User: The target is dihydromonapterin reductase from Gammaproteobacteria.

Target sequence: MKSTTPGLRAIIHNASAWLPEKSGTPLSETLSCMLQIHVNAPYLLNHALLDLLRGHGHAAGDIIHFTDYVVERGSDKHIAYAASKAALDNMTRSFARKLAPEVKVNAIAPAMILFNEDDDAEYRQQALNKSLMKIAPGEKEVIDLIDYLLTSCYVTGRTFAVDGGRPLR

Starting minibinder: RWREHMRQVREEGLPFLLFRHGDDIIVILNPPADADLARLVREVLRAARRIVPEPLDIVPIRLN

The two are predicted to dock like this:
């Protein structure tokens, strides 16, 4: 049996922005921007591109959202951002319910420590101490998780934190 | 490979990127806040037709 020609195997929602309330931008505009990027666009794009995923051979399709650990913790400086990510987090489960078993829908909630070349040693050590694992593993942890999610036949509707245990400190 | 594609999307400001991963076609979506999403969908569909050999079970979805 020859494999059929595939359509879209996966949709990865990479767009993200981070606006605080104290940016000088009017509050309503800050909220609208955060909702547009993290909520409106994934909602509309998932619906518009869904048929490229459904009916794609015998393999399940995948949708991956990027959320944020702030959903569980909240934020006093980025309220609109946190609310938009919470909505995206819920949509992960809602789309998973709607699209199973033909499409899996999962989220990744990173809290990655990335250093600039001019960061001094004291700053680097303080940043590393903010997580339980005390390392900065880079983007590889997220990439490996994406590969796992795409190969899984059973995982859907879940949010996977990649944060070194930071929320538990 | 993923790392390169994800970085390319962010650094070049691409609204989307379609790429082949093994036998699979994957789209990374990266619309800016002011993106015309209906146009983006049409562009993704057009790009997908160029990459997916066929036959293709693609049904356009109207946003409006």
């Amino acid at each position: 049996m020859k494999s059929t020609t595939p359509g879209l195997r996966a949709i990865i929602h990479n767009a993200s922005a981070w606006l605080p309330e104290k940016s000088g931008t009017p509050l309503s505009e800050t909220l609208s921007c955060m909702l547009q990027i993290h909520v409106n666009a994934p909602y509309l794009l998932n619906h518009a591109l869904l048929d490229l995923l459904r009916g794609h051979g015998h393999a399940a399709g995948d949708i991956i959202h990027f959320t944020d650990y702030v959903v569980e913790r909240g934020s006093d400086k980025h309220i609109a951002y946190a609310a938009s990510k919470a909505a995206l987090d819920n949509m992960t489960r809602s789309f998973a319910r709607k699209l199973a078993p033909e499409v899996k829908v999962n989220a990744i909630a990173p809290a990655m420590i990335l250093f600039n070349e001019d960061d001094d040693a004291e700053y680097r050590q303080q940043a590393l101490n903010k997580s339980l694992m005390k390392i900065a593993p880079g983007e590889k942890e997220v990439i490996d998780l994406i590969d796992y999610l795409l190969t899984s036949c059973y995982v859907t509707g879940r949010t996977f934190a990649v944060d070194g245990g930071r929320p538990l400190r | 490979r993923w790392r390169e594609h994800m970085r390319q999307v962010r650094e070049e400001g691409l609204p989307f990127l379609l790429f082949r991963h093994g036998d699979d076609i994957i789209v990374i979506l990266n619309p800016p806040a002011d993106a015309d999403l209906a146009r983006l969908v049409r562009e993704v569909l057009r790009a997908a037709r160029r990459i997916v050999p066929e036959p293709l079970d693609i049904v356009p979805i109207r946003l409006n």

Expert: All structures and binding changes here are computed predictions, not laboratory measurements.

User: What does L63I do to the binder?

Expert: Predicted binding is essentially unchanged, so the starting design remains the parent sequence. In a binder loop, Leu63 only grazes target Leu44, and Ile63 makes no lasting contact, so there seems little to gain or lose.

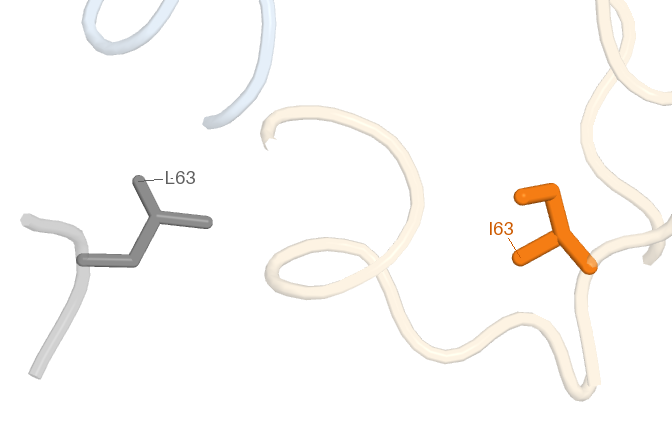
L63I is shown with the old side chain gray and the new one orange; target residues, blue in other close-ups, are too distant to appear. Each close-up shows one of several predicted models, with close polar atoms joined by dashes; only those that persist from model to model count as bonds in the text.

User: What about D24M with I61Q?

Expert: Predicted binding is much weaker. On the binder's second strand, Asp24 forms a salt bridge with target Arg9; methionine still touches the arginine but has no charge to pair with it. On the third strand, Gln61 loses the contact Ile61 makes with target Ala48. The pose also shifts, and binder Asn30 loses its hydrogen bond to target Asn14. Either substitution could be responsible.

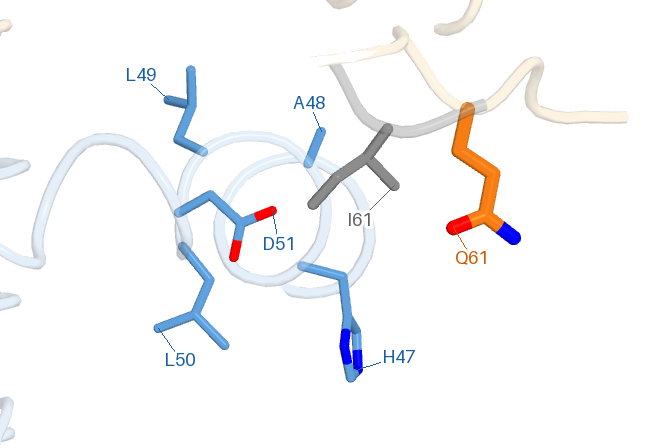
I61Q is shown with target residues His47 through Asp51.

User: And D24Q with I61Y?

Expert: This candidate also underperforms in silico by a wide margin. Binder Gln24 rests against target Arg9 without a salt bridge, Tyr61 does not keep the contact with target Ala48, and binder Asn30 again loses its hydrogen bond. Polarity may be no substitute for charge at position 24, though the paired change leaves that open.

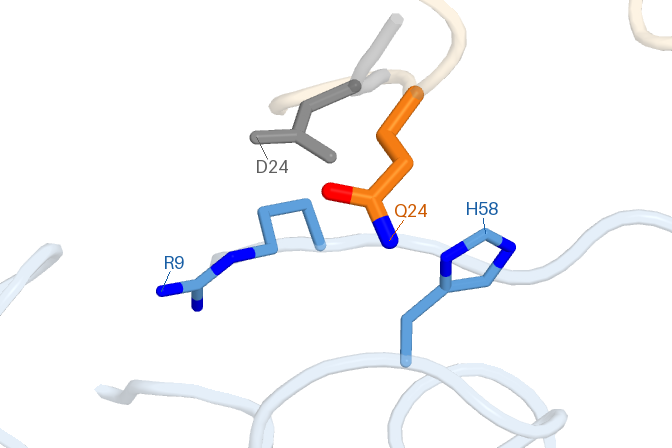
D24Q is shown with target Arg9 and His58.

User: How does D24A with I25V fare?

Expert: Predicted affinity decreases sharply. Binder Ala24 cannot form the salt bridge to target Arg9. Next along the strand, Val25 keeps the backbone hydrogen bond to Arg9 but, one carbon smaller than isoleucine, no longer meets target Leu8. Both losses plausibly loosen this end of the strand.

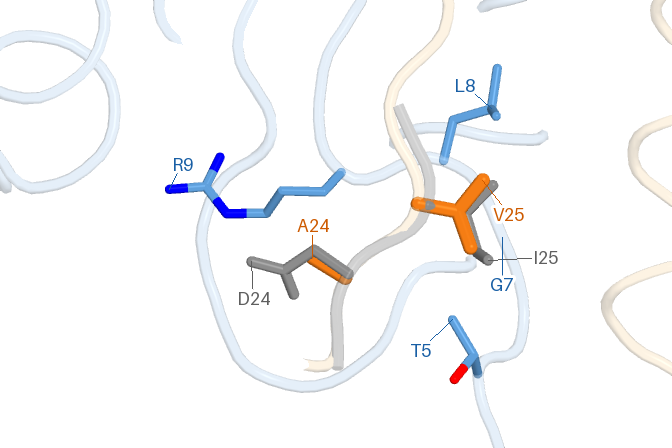
D24A and I25V are shown with target Leu8 and Arg9.

User: What happens with W2L?

Expert: Predicted binding is stronger, and this candidate becomes the parent sequence. In the binder's first helix, Trp2 lies against target Ile12, Ile143, Ile146 and Leu150 and hydrogen-bonds to Asp147. Leucine keeps only Ile143 and Ile146, but binder Arg3 now meets target Glu139, and binder Ile26 reaches target Ile12. The smaller side chain may let its neighbors settle closer.

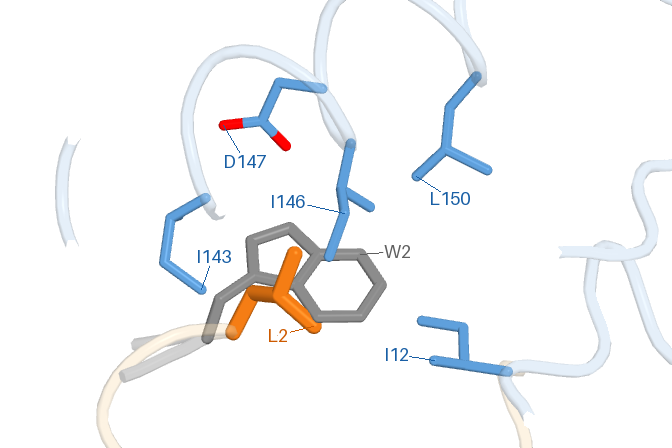
W2L is shown with target Ile12, Ile143, Ile146, Asp147 and Leu150.

User: What about N30W?

Expert: It is a much poorer predicted binder. In the loop after the binder's second strand, Asn30 hydrogen-bonds to target Asn14; tryptophan leans on target Ala15 instead. Binder Met6 also loses contact with target Ile12, Asn14 and Phe66, suggesting that the large ring disturbs the first helix as well.

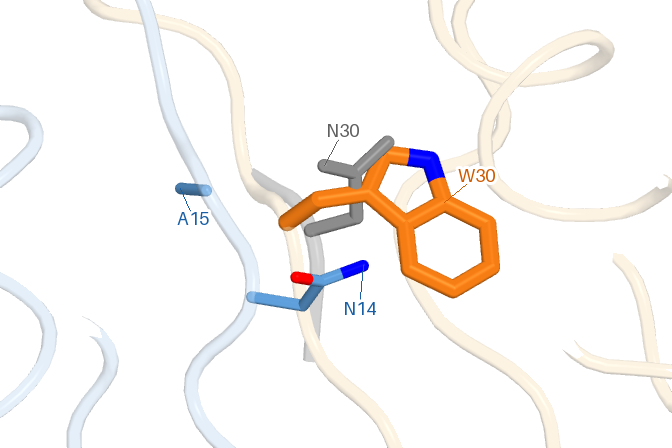
N30W is shown with target Asn14 and Ala15.

User: And L2I?

Expert: Predicted affinity holds about level, and the parent sequence keeps Leu2. Leucine touches target Ile143 and Ile146, whereas isoleucine retains only Ile146. Either medium-sized aliphatic side chain appears adequate on this hydrophobic patch.

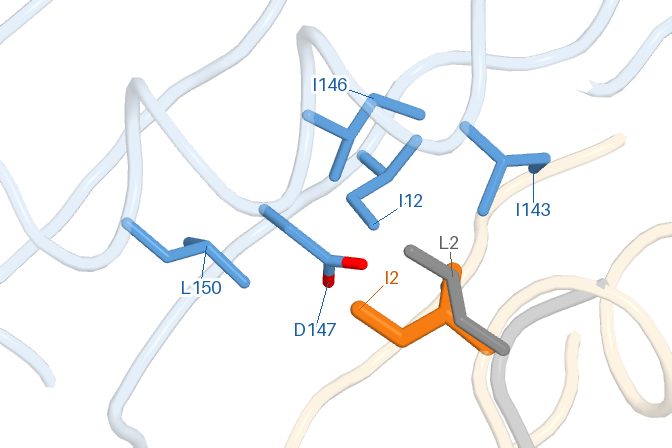
L2I is shown with target residues including Ile143 and Ile146.

User: What does I58S do?

Expert: It performs about the same in silico and is not carried forward. Neither isoleucine nor serine at this third-strand position steadily contacts the target, which may explain why the change in polarity is tolerated.

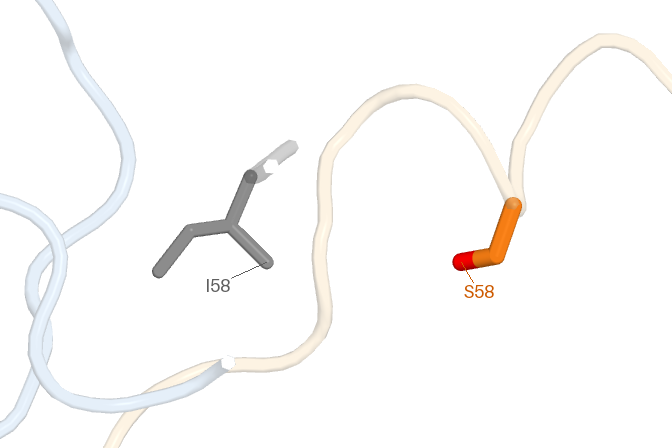
I58S is shown with no target residue near enough to draw.

User: And L56K with I58F?

Expert: Predicted binding is again similar, so the parent sequence stays. Binder Leu56, in a loop, touches target Pro6, and lysine gives that up. Position 58 remains off the interface as phenylalanine. This particular contact with Pro6 looks dispensable.

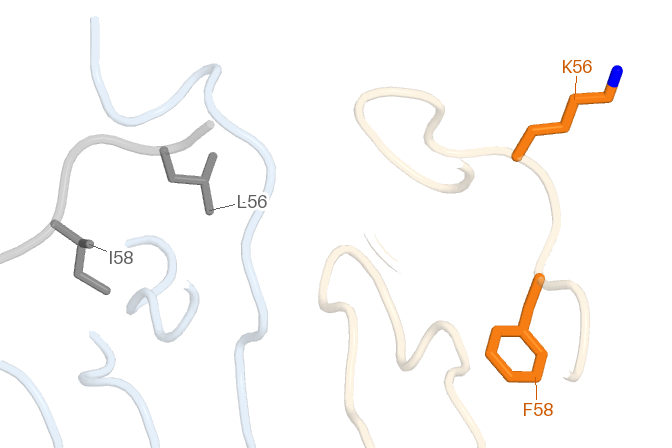
L56K and I58F are shown with no target residue near enough to draw.

User: How does I28F fare?

Expert: It is expected to reduce affinity. On the binder's second strand, phenylalanine contacts target Ile12 and Asn14 just as isoleucine does. However, binder Met6 loses its hold on those same residues and on target Phe66. The ring probably crowds a space that the strand and first helix share.

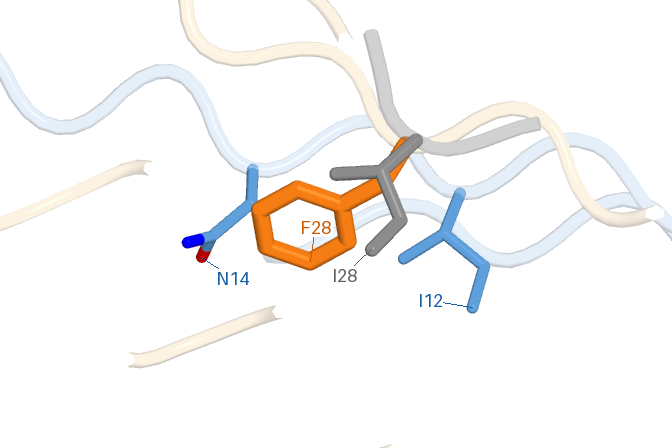
I28F is shown with target Ile12 and Asn14.

User: What about I28E at the same position?

Expert: Predicted binding is far weaker. Glutamate gains a hydrogen bond to target Asn14 but loses isoleucine's contact with target Ile12. The pose shifts, and binder Leu29 loses its contact with target Ile11. Together with I28F, this suggests that the site needs a side chain both hydrophobic and compact.

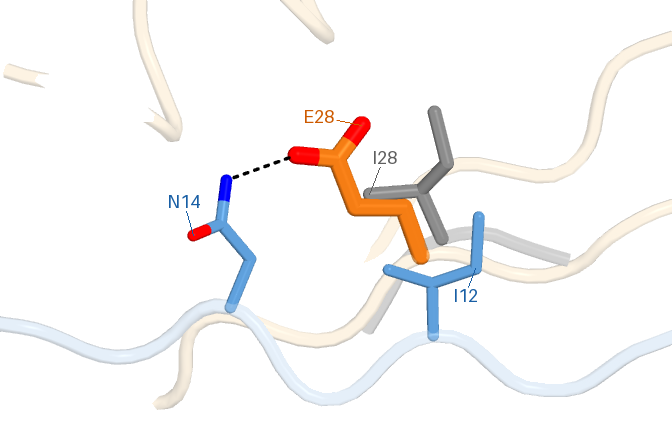
I28E is shown with target Ile12 and Asn14.

User: And I26W?

Expert: This candidate underperforms heavily in silico. Binder Ile26, also on the second strand, sits against target Ala10 and Ile12. Tryptophan additionally reaches target Arg9 and Leu150, but binder Asp24 loses its salt bridge to Arg9. The added bulk may cost more in disruption than it returns in packing.

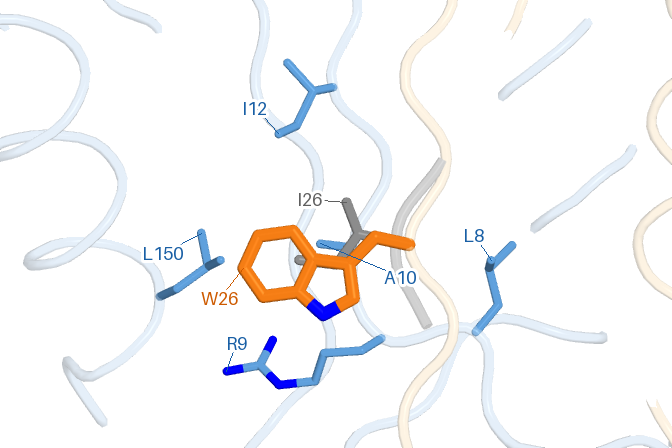
I26W is shown with target Arg9, Ala10, Ile12 and Leu150.

User: What happens with D24Y and N30S together?

Expert: Predicted affinity decreases greatly. Binder Tyr24 stays against target Arg9 but lacks aspartate's salt bridge to it and hydrogen bond to target His56. Binder Ser30, shorter than asparagine, merely brushes target Asn14 instead of hydrogen-bonding to it. Polar contacts disappear at both ends of the strand, and their effects cannot be separated.

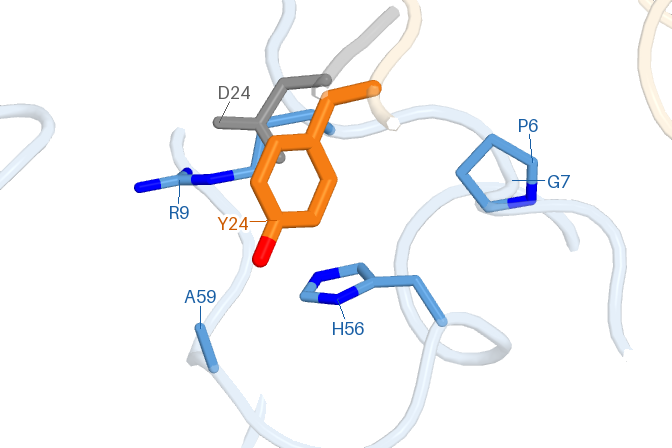
D24Y is shown with target residues including Arg9 and His56.

User: What about I61V alone?

Expert: Predicted binding hardly moves, and Ile61 stays. In the current parent sequence it only skims target His47, and valine has no persistent contact. The position seems peripheral here, although this mild substitution does not show that glutamine or tyrosine would be harmless.

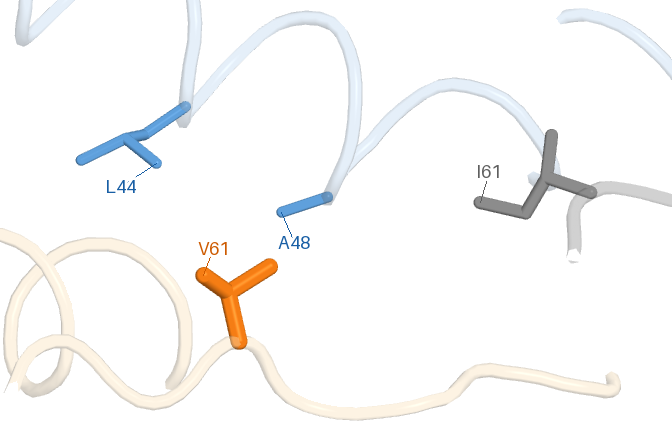
I61V is shown with target Leu44 and Ala48.

User: And R10H?

Expert: This is a poorer predicted binder. Arg10, in the binder's first helix, forms a salt bridge with target Glu139. Histidine, shorter and mostly neutral, touches and hydrogen-bonds to target Asn14 instead, which apparently does not make up for the lost charge pair.

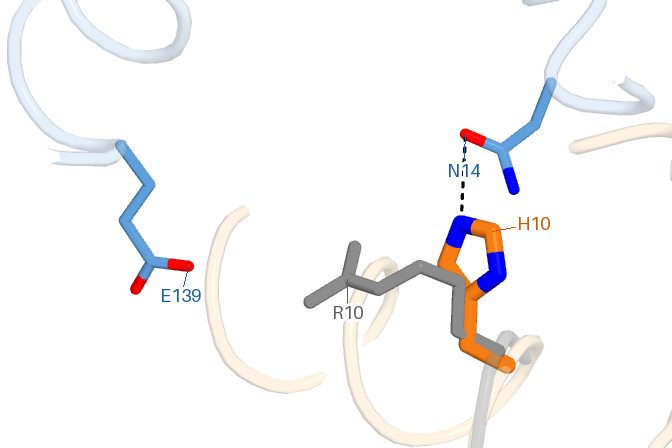
R10H is shown with target Asn14 and Glu139.

User: What does L45R do?

Expert: It is expected to enhance affinity, and it joins W2L in the parent sequence. In the binder's second helix, Leu45 rests on target Leu49 and Leu52. Arginine keeps the Leu52 contact while adding a salt bridge to target Asp51 and a hydrogen bond to the backbone of target Ala48. Its nonpolar stem and charged tip seem suited to a spot where hydrophobic surface meets an acidic residue.

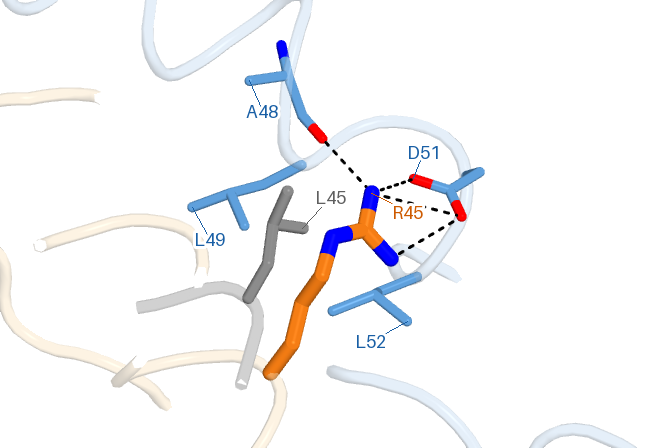
L45R is shown with target Ala48, Leu49, Asp51 and Leu52.

User: How about L37G with L40T?

Expert: Predicted binding is much weaker. Binder Leu37, in the second helix, covers target Ala41, Leu44 and Leu45, whereas glycine scarcely reaches the last of these. Binder Thr40 still touches target Leu45, as Leu40 does. Lost hydrophobic packing is a likely cause, and both new residues favor helices less than leucine, but neither substitution is tested alone.

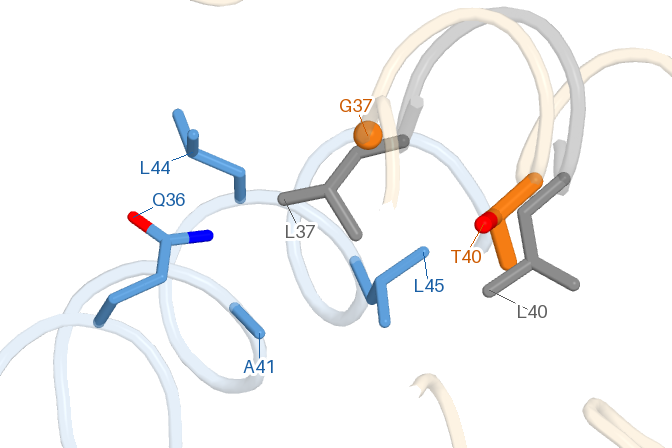
L37G and L40T are shown with target Ala41, Leu44 and Leu45.

User: And F16A with P53E?

Expert: Predicted affinity increases, and both substitutions enter the parent sequence. Position 16, on the binder's first strand, has no stable target contact as either residue. In the second helix, Pro53 has none in the preceding parent sequence, and Glu53 only grazes target Lys2, so direct contacts do not explain the gain. Nearby, binder Arg45 and Arg49 newly engage target Thr5, and binder Ala48 meets target Pro6. The helix may sit better against that loop, through either substitution or both.

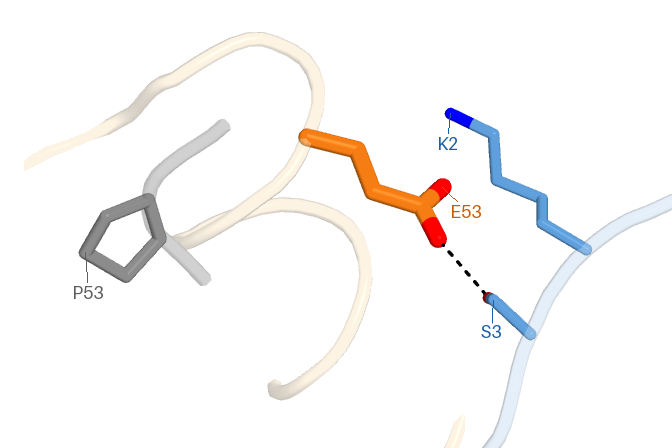
P53E is shown with target Lys2 and Ser3.

User: Which candidate ranks highest overall?

Expert: The one carrying W2L, F16A, L45R and P53E, a far better predicted binder than the starting design.

Its sequence: RLREHMRQVREEGLPALLFRHGDDIIVILNPPADADLARLVREVRRAARRIVEEPLDIVPIRLN

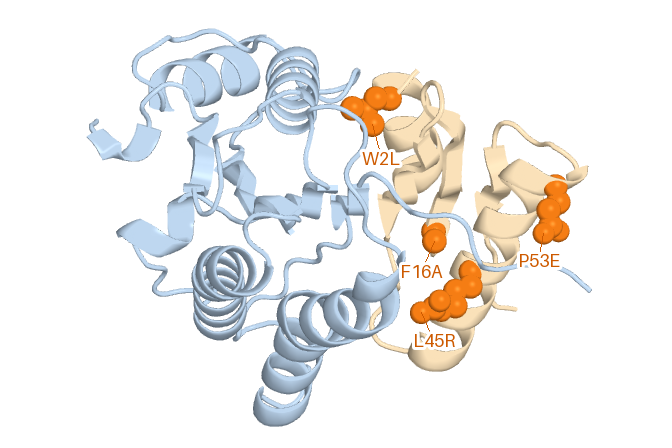
The final complex is shown with the target pale blue, the binder pale orange and the side chains that differ from the start as orange spheres.

User: What does this target want from a binder?

Expert: The predictions favor a central strand whose backbone, at binder positions 25, 27 and 29, hydrogen-bonds along the target stretch from Arg9 to Ala15. Its side chains are best kept aliphatic: aromatic bulk at 26 or 28 and glutamate at 28 are disfavored. At its ends, the predictions favor binder Asn30 bonding to target Asn14, and binder Asp24 beside target Arg9. The case for Asp24 is less certain, since it is never changed alone and its salt bridge is absent from the final model.

In the binder's first helix, they favor leucine or isoleucine over tryptophan at position 2, near target Ile146, room for Met6 against target Ile12 and Phe66, and Arg10 paired with target Glu139. In the second helix, they favor hydrophobic residues at 37, 40, 41 and 44 along the target helix from Ala41 to Leu49, with arginine at 45 reaching target Asp51.

Binder positions 56, 58 and 63 tolerate the substitutions tried. The changes to avoid, by these predictions, are those that crowd the central strand, remove its flanking polar contacts or the charge at position 10, or strip the leucines from 37 and 40 together.